# Reshaping a nanobody's interface with a DUF7264 protein

The target is a DUF7264 domain-containing protein from Actinomycetes.

Target sequence: MLGWRAIHEDINLGQGDFIASRINPGGALPPGASAEIIWDTTPAPTTWTGAIDGDTVSWREEKEDVADIPHGTPFTAWLHYPNAETETDDDYEWIIGRGVRDPRP

Starting nanobody, numbered sequentially along the chain: EVQLVESGGGLVQPGGSLRLSCTASGMIPSSNRMGWYRQAPGNQRELAATILSNGDTSYADSVKGRFTISRDKNTVYLQMNSLKPEDTAVYYCHLRLFGYRPGNDQYWGQGTQVTVSS

Structure prediction before any mutation:
């Protein structure tokens, strides 16, 4: 298959903090790399910045910030790799999906 | 319009120190990466150090332990200690904005010359 293909996967939202991690299938991320979950919220996008440790990206978001994301909101998780030769980043759509929240009992 | 204003370059002796600064002005989204790249004559531009808006830092191996990047909101600093002649280069401030928007998401400073020579 040619070209980068994003993983299609939803994010589980709840009443508590969001704590998650994901291994980068390409291995350890290079210096200067970044990863963000970008929510398609209105009137402006909401961005959750991941912490990188080797090949693992992790997120920790306080429950108050998680509550701001409505059920069904689309998101893209991006990987940005610095590329000094092009003087730009190489940008990859890593994960695409929606935030889903279970109904309250 | 985003603008980057750099300062702090100059001529120093080996073993000396310099502190570079760069301020980003304009509409700066809260999620971004600031950093310093450098380019010596005849070489490709290379990453020296980056800092994310959440404070996470990253360094090229060639500068670890000698350079320290820090930021205060939209101002980034590069403290360069134990300078060597091979650190001689033009240093460029770089800003990458995250969260897609129409328009430019990357900005470069004009560069500031750092020369380490006896």
């Amino acid at each position: 298959m040619l070209g980068w293909r994003a993983i299609h996967e939803d994010i589980n939202l709840g009443q508590g903090d969001f704590i998650a991690s994901r291994i980068n299938p390409g291995g350890a991320l290079p210096p200067g790399a970044s990863a963000e979950i970008i929510w398609d919220t209105t009137p402006a996008p909401t961005t959750w910045t991941g912490a990188i440790d080797g090949d693992t990206v992790s997120w920790r978001e306080e429950k108050e910030d998680v509550a701001d994301i409505p059920h069904g909101t689309p998101f893209t998780a991006w990987l940005h790799y610095p590329n000094a030769e092009t003087e730009t980043d190489d940008d990859y759509e890593w994960i695409i999906g929606r935030g889903v929240r279970d109904p309250r009992p | 319009e985003v603008q980057l204003v750099e300062s702090g370059g100059g001529l120093v002796q080996p073993g000396g120190s310099l502190r570079l600064s760069c301020t980003a002005s304009g509409m700066i989204p809260s999620s971004n990466r600031m950093g310093w790249y450098r380019q010596a004559p005849g070489n490709q531009r290379e990453l020296a150090a980056t800092i994310l808006s959440n404070g996470d830092t990253s360094y090229a191996d060639s500068v670890k332990g000698r350079f320290t990047i820090s930021r205060d909101k939209n101002t980034v600093y590069l403290q360069m200690n134990s300078l060597k002649p091979e650190d001689t280069a033009v240093y460029y401030c770089h800003l990458r904005l995250f969260g897609y928007r129409p328009g430019n998401d990357q900005y470069w400073g004009q560069g500031t010359q750092v020369t380490v020579s006896s």

Nothing here is measured in a lab: every structure and every outcome is a computational prediction.

## CDR3 and the target's strands

The first mutant carries p.Arg96Lys in the binder's CDR3. Arg96 rests against target His80 and Asp89 and forms salt bridges with target Asp89 and Asp91. The mutant is predicted to bind better and becomes the parent sequence.

Lys96 keeps the packing and the Asp91 bridge, while binder Gln106 gains a hydrogen bond to the backbone of target Asp89. Binder Leu52 and Ser58 lose some packing. The slimmer cation may let its neighbours settle against this acidic patch.

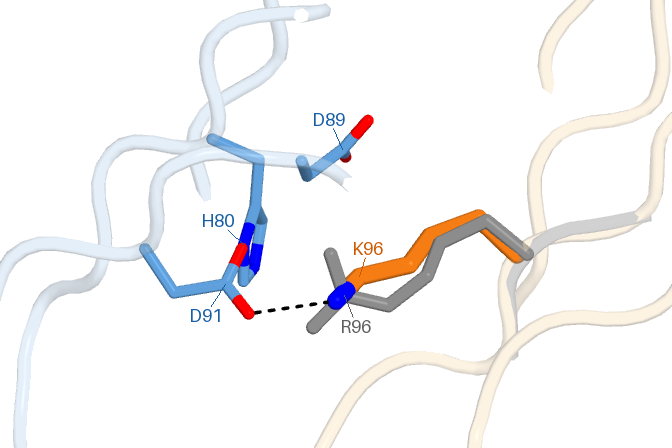
The p.Arg96Lys site, with the old side chain gray, the new one orange, and target His80, Asp89 and Asp91 blue. Each close-up shows one of several predicted models, with close polar atoms joined by dashes; the text goes by what most predictions agree on, which may be fewer bonds.

## Around target Thr47 and Thr49

In CDR2, p.Asn54Tyr replaces a residue that only grazes target Thr49. In the model, this mutant falls far short of the parent sequence. No reliable bound arrangement emerges, so crowding by the large ring is only a guess.

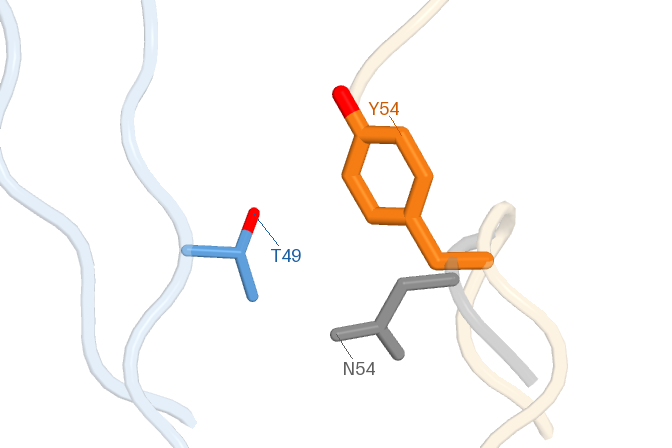
The p.Asn54Tyr replacement beside target Thr49.

In CDR1, p.Ser31Leu enlarges a residue lying against target Thr47. Predicted affinity worsens sharply. The binder cannot be placed with confidence, perhaps because leucine needs more room than this site offers.

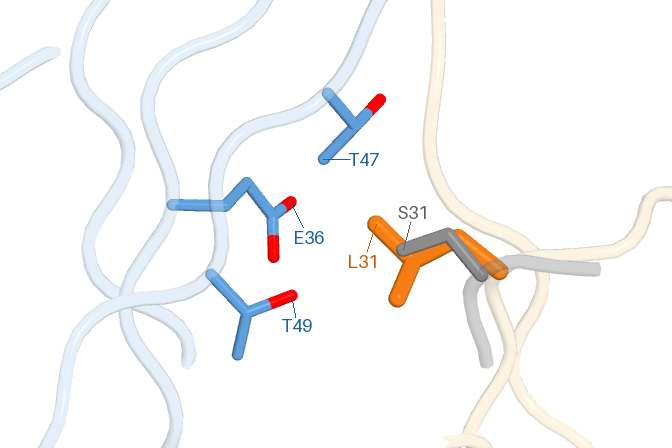
The p.Ser31Leu replacement with target Glu36, Thr47 and Thr49.

The next mutant combines p.Asn54Val with p.Gly99Leu in CDR3, where the old residues brush target Thr49 and Ile38, respectively. For modelled binding, the pair is highly beneficial, and both replacements enter the parent sequence.

Val54 sits against target Thr49, while Leu99 only skims target Ile38 and Trp78. Binder Lys96 gains a salt bridge to target Asp89, and binder Tyr100 now meets target Ile38 and Asp40. Replacing a flexible glycine may steady CDR3, but neither replacement can be credited alone.

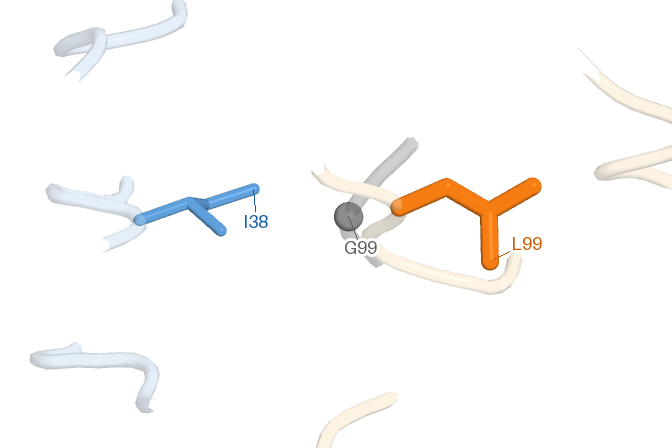
The p.Gly99Leu replacement near target Ile38.

## The middle of CDR3

The p.Phe98Asn replacement removes a ring that lies across target Glu36 and His80. In simulations, the mutant is predicted to bind far less favorably than the parent sequence. Its placement is uncertain; a small amide probably cannot supply the ring's broad packing surface.

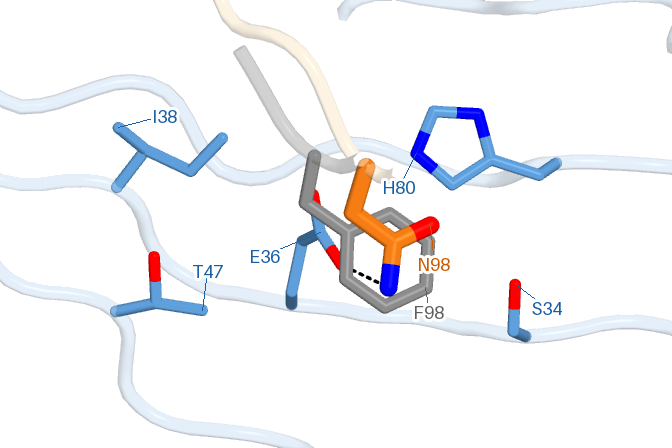
The p.Phe98Asn replacement among target Ser34, Glu36, Ile38, Thr47 and His80.

Next, p.Phe98Lys changes that same ring, together with p.Tyr100Met. Binder Tyr100 contacts target Ile38, Trp39, Asp40, Pro45 and Phe75. This mutant is expected to bind much worse. No dependable complex is found. Two flexible chains may substitute poorly for two flat rings, though their effects cannot be separated.

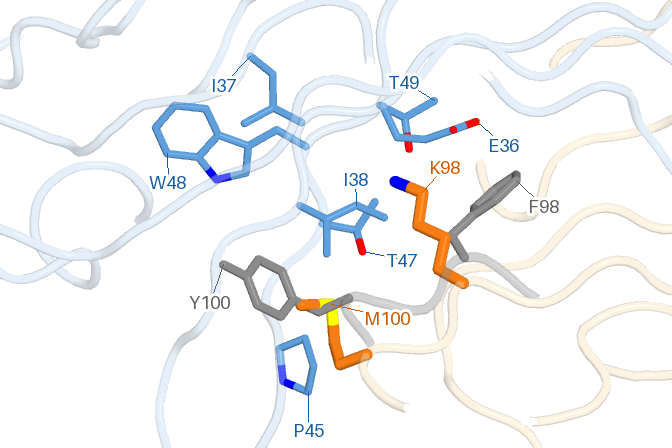
The p.Phe98Lys and p.Tyr100Met mutant laid onto the earlier pose, near target Glu36, Ile38, Pro45 and Thr47.

Pairing p.Tyr100Asn with p.Arg101Val alters the same tyrosine and an arginine that forms a salt bridge with target Asp40. The modelled binder underperforms the parent sequence.

Asn100 keeps contact with target Ile38 and hydrogen-bonds to its backbone and to target Asp40 and Trp78. Val101 finds no lasting partner, and binder Lys96 loses its bridge to target Asp89. The new hydrogen bonds apparently do not repay the lost packing and charge pairing.

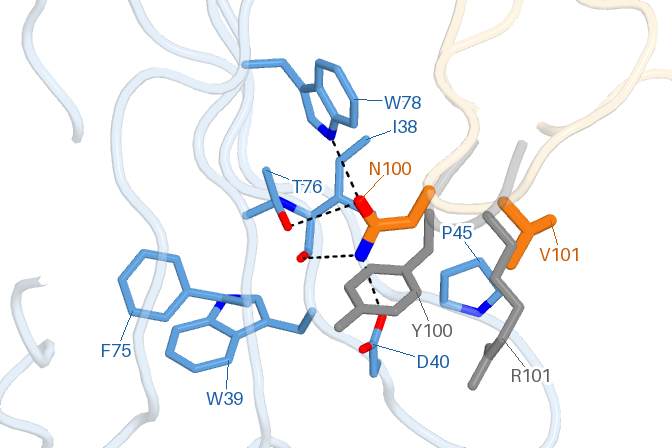
The p.Tyr100Asn and p.Arg101Val replacements, with target residues including Ile38, Asp40, Phe75 and Trp78.

## Target Asp89 and the threonine pair

The reversion p.Val54Asn comes with p.Gln106His in CDR3. Val54 leans on target Thr49, while Gln106 contacts target Thr88 and hydrogen-bonds to the backbone of target Asp89. Computed affinity improves, and the parent sequence takes both replacements.

His106 keeps those contacts and adds packing against Asp89, while Asn54 again just grazes Thr49. Binder Leu52 and Phe98 gain contact with target Ser34 and Thr47, respectively, but binder Arg101 loses its salt bridge. The histidine ring may fit more snugly, although its effect is not isolated.

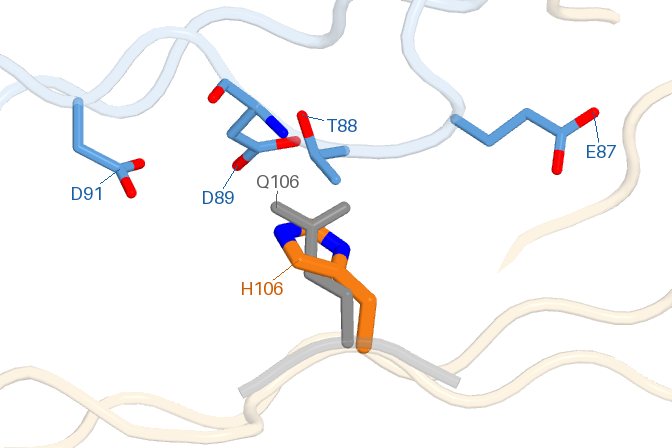
The p.Gln106His replacement with target Glu87, Thr88, Asp89 and Asp91.

With p.Ser31Gly, the binder gives up a serine that now touches target Thr47 and hydrogen-bonds to target Thr49. For predicted binding, this is roughly neutral, and the parent sequence keeps serine.

Gly31 scarcely reaches Thr47. Other contacts shift both ways: binder Phe98 trades target Thr47 for Ile38, for example, and binder Arg101 regains its bridge. The serine hydroxyl appears dispensable.

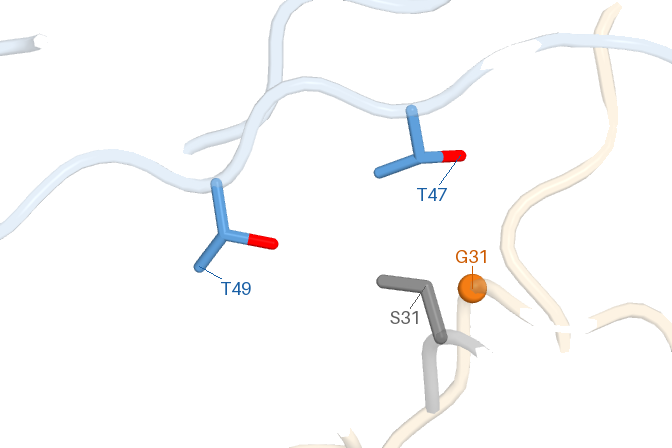
The p.Ser31Gly replacement beside target Thr47 and Thr49.

Another mutant joins p.Asp56Arg in CDR2 to p.Lys96Asn. Asp56 lightly touches target Ala51, whereas Lys96 rests on target His80 and bridges target Asp89 and Asp91. Modelled binding is far less favorable than for the parent sequence. No trustworthy pose results. Removing the cation between two aspartates is a plausible cause, but Arg56 may contribute.

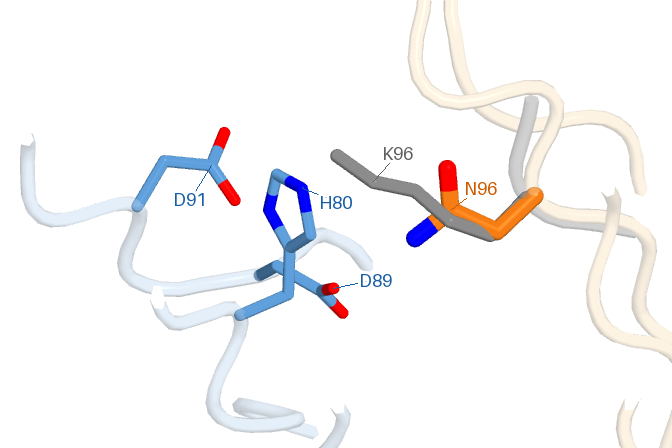
The p.Lys96Asn replacement laid onto the earlier pose, with target His80, Asp89 and Asp91.

The p.Ser31Tyr replacement puts a ring where serine meets target Thr47 and Thr49. The mutant is predicted to bind far worse. Its position on the target is unresolved, but with glycine tolerated and leucine disfavored, a size limit seems likely.

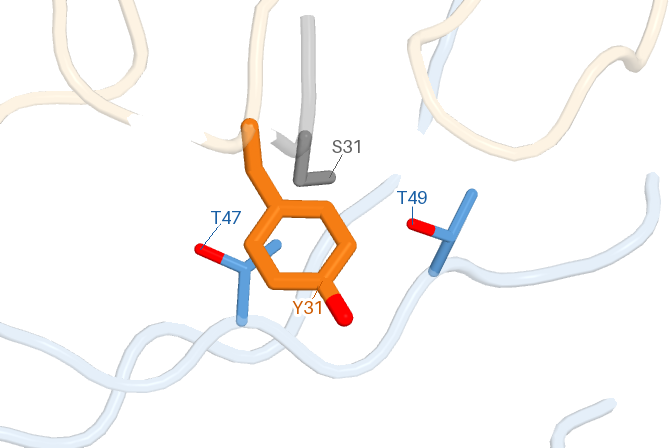
The p.Ser31Tyr replacement beside target Thr47 and Thr49.

## CDR3 facing target Glu36 to Asp40

The p.Tyr100Phe replacement removes the hydroxyl from a ring touching target Ile38, Trp39, Asp40, Pro45, Pro74 and Phe75. The modelled binder performs like the parent sequence, which keeps tyrosine.

Phe100 retains all those partners except Trp39, and binder Arg101 pairs with target Asp40. The ring, more than its hydroxyl, seems to matter.

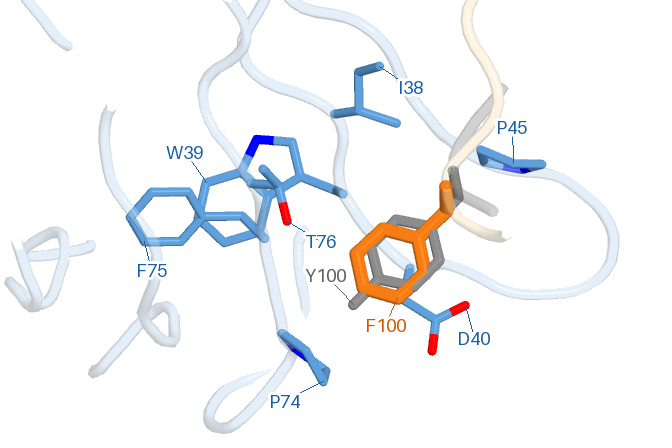
The p.Tyr100Phe replacement, with target residues including Ile38, Asp40, Pro45, Pro74 and Phe75.

Now p.Phe98Asn recurs in the updated parent sequence, where Phe98 touches target Glu36, Thr47 and His80. Predicted affinity drops steeply. Again the binder has no convincing placement, suggesting that it still depends on this ring.

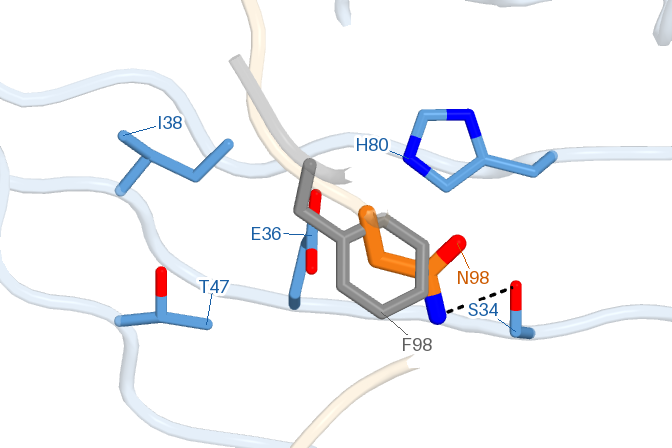
The p.Phe98Asn replacement with target Ser34, Glu36, Ile38, Thr47 and His80.

Combining p.Ser31Leu with p.Phe98His changes both that ring and the serine beside target Thr47 and Thr49. For computed binding, the pair is severely detrimental. There is no reliable complex to inspect. Because Leu31 is strongly disfavored alone in an earlier parent sequence, this says little about His98.

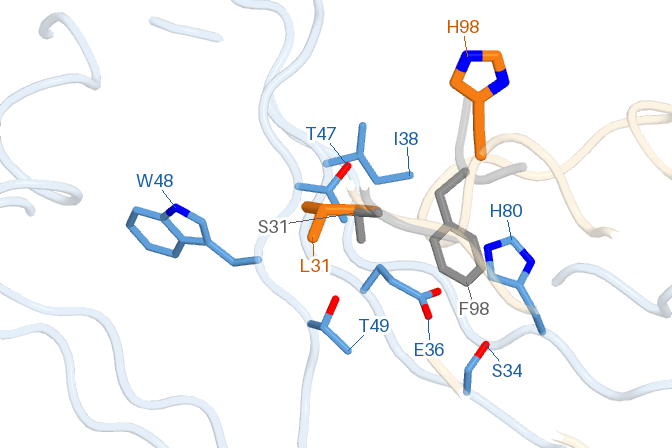
The p.Ser31Leu and p.Phe98His mutant laid onto the earlier pose, near target Glu36, Thr47, Thr49 and His80.

The p.Leu99Arg replacement adds a charge where leucine skims target Ile38 and Trp78. In simulations, the mutant is predicted to bind more favorably, and it becomes the parent sequence.

Arg99 touches the same residues just as lightly. Binder Arg101 recovers its bridge to target Asp40, while binder Phe98 and Tyr100 lose target Thr47 and Trp39, respectively. Direct contacts do not explain the gain; attraction to the acidic target or a shift in the loop might.

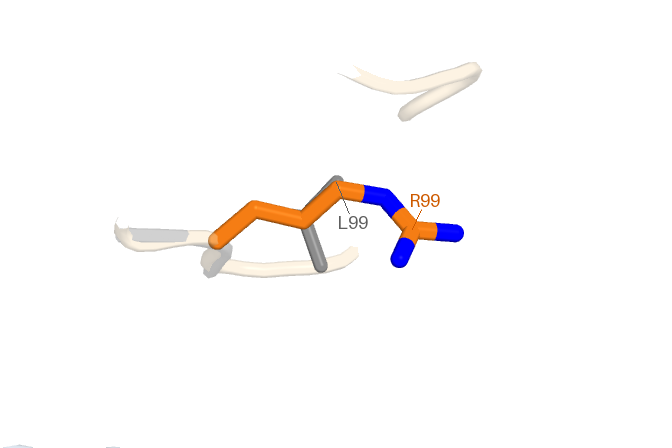
The p.Leu99Arg replacement, with no target residue close enough to draw.

On its own, p.Arg101Val replaces the arginine paired with target Asp40. The mutant is expected to bind much worse, and the parent sequence stands.

Val101 makes no stable contact. Binder Tyr100 loses its packing against target Ile38 and Asp40, and binder Lys96 its bridge to target Asp89. Arg101 may therefore help position the whole loop, even though its own bridge comes and goes.

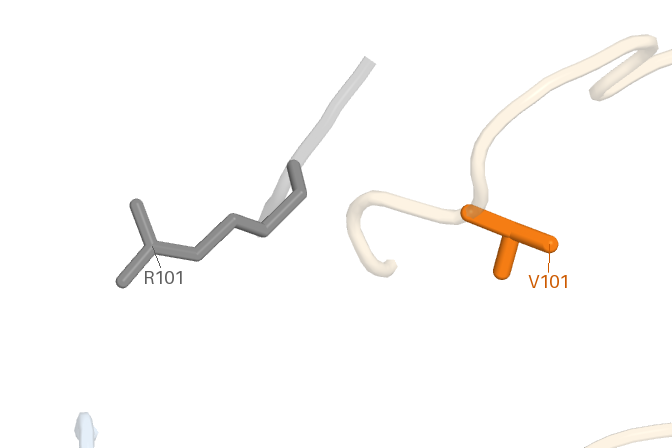
The p.Arg101Val replacement, with the old binder laid onto the new pose and no target residue close enough to draw.

## The whole interface

The best design overall is: EVQLVESGGGLVQPGGSLRLSCTASGMIPSSNRMGWYRQAPGNQRELAATILSNGDTSYADSVKGRFTISRDKNTVYLQMNSLKPEDTAVYYCHLKLFRYRPGNDHYWGQGTQVTVSS

It differs from the start by p.Arg96Lys, p.Gly99Arg and p.Gln106His. It is predicted to bind far better than the starting nanobody, and its interface is modelled with confidence.

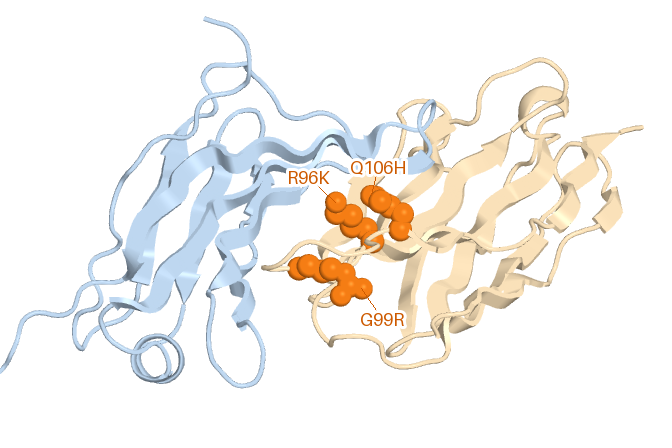
The final complex, with the target pale blue, the binder pale orange and the side chains that differ from the start as orange spheres.

The predictions favor a CDR3 that combines positive charges with aromatic rings. On the charged side, they prefer lysine at 96 between target Asp89 and Asp91, arginine at 101 facing target Asp40, and arginine over leucine at 99. For packing, they favor phenylalanine at 98 against target Glu36 and His80, and tyrosine or phenylalanine at 100 against target Ile38, Pro45 and Phe75. Binder His106 fits against target Thr88 and Asp89, though it is tested only in a pair.

Other modelled contacts are never varied: binder Arg33 bridges to target Asp89, and framework Arg45 and Trp108 hold target Glu87. The predictions favor keeping binder position 31 small, as serine or glycine, and avoiding tyrosine at 54, loss of the rings at 98 and 100, and removal of the charge at 101 or, less certainly, at 96.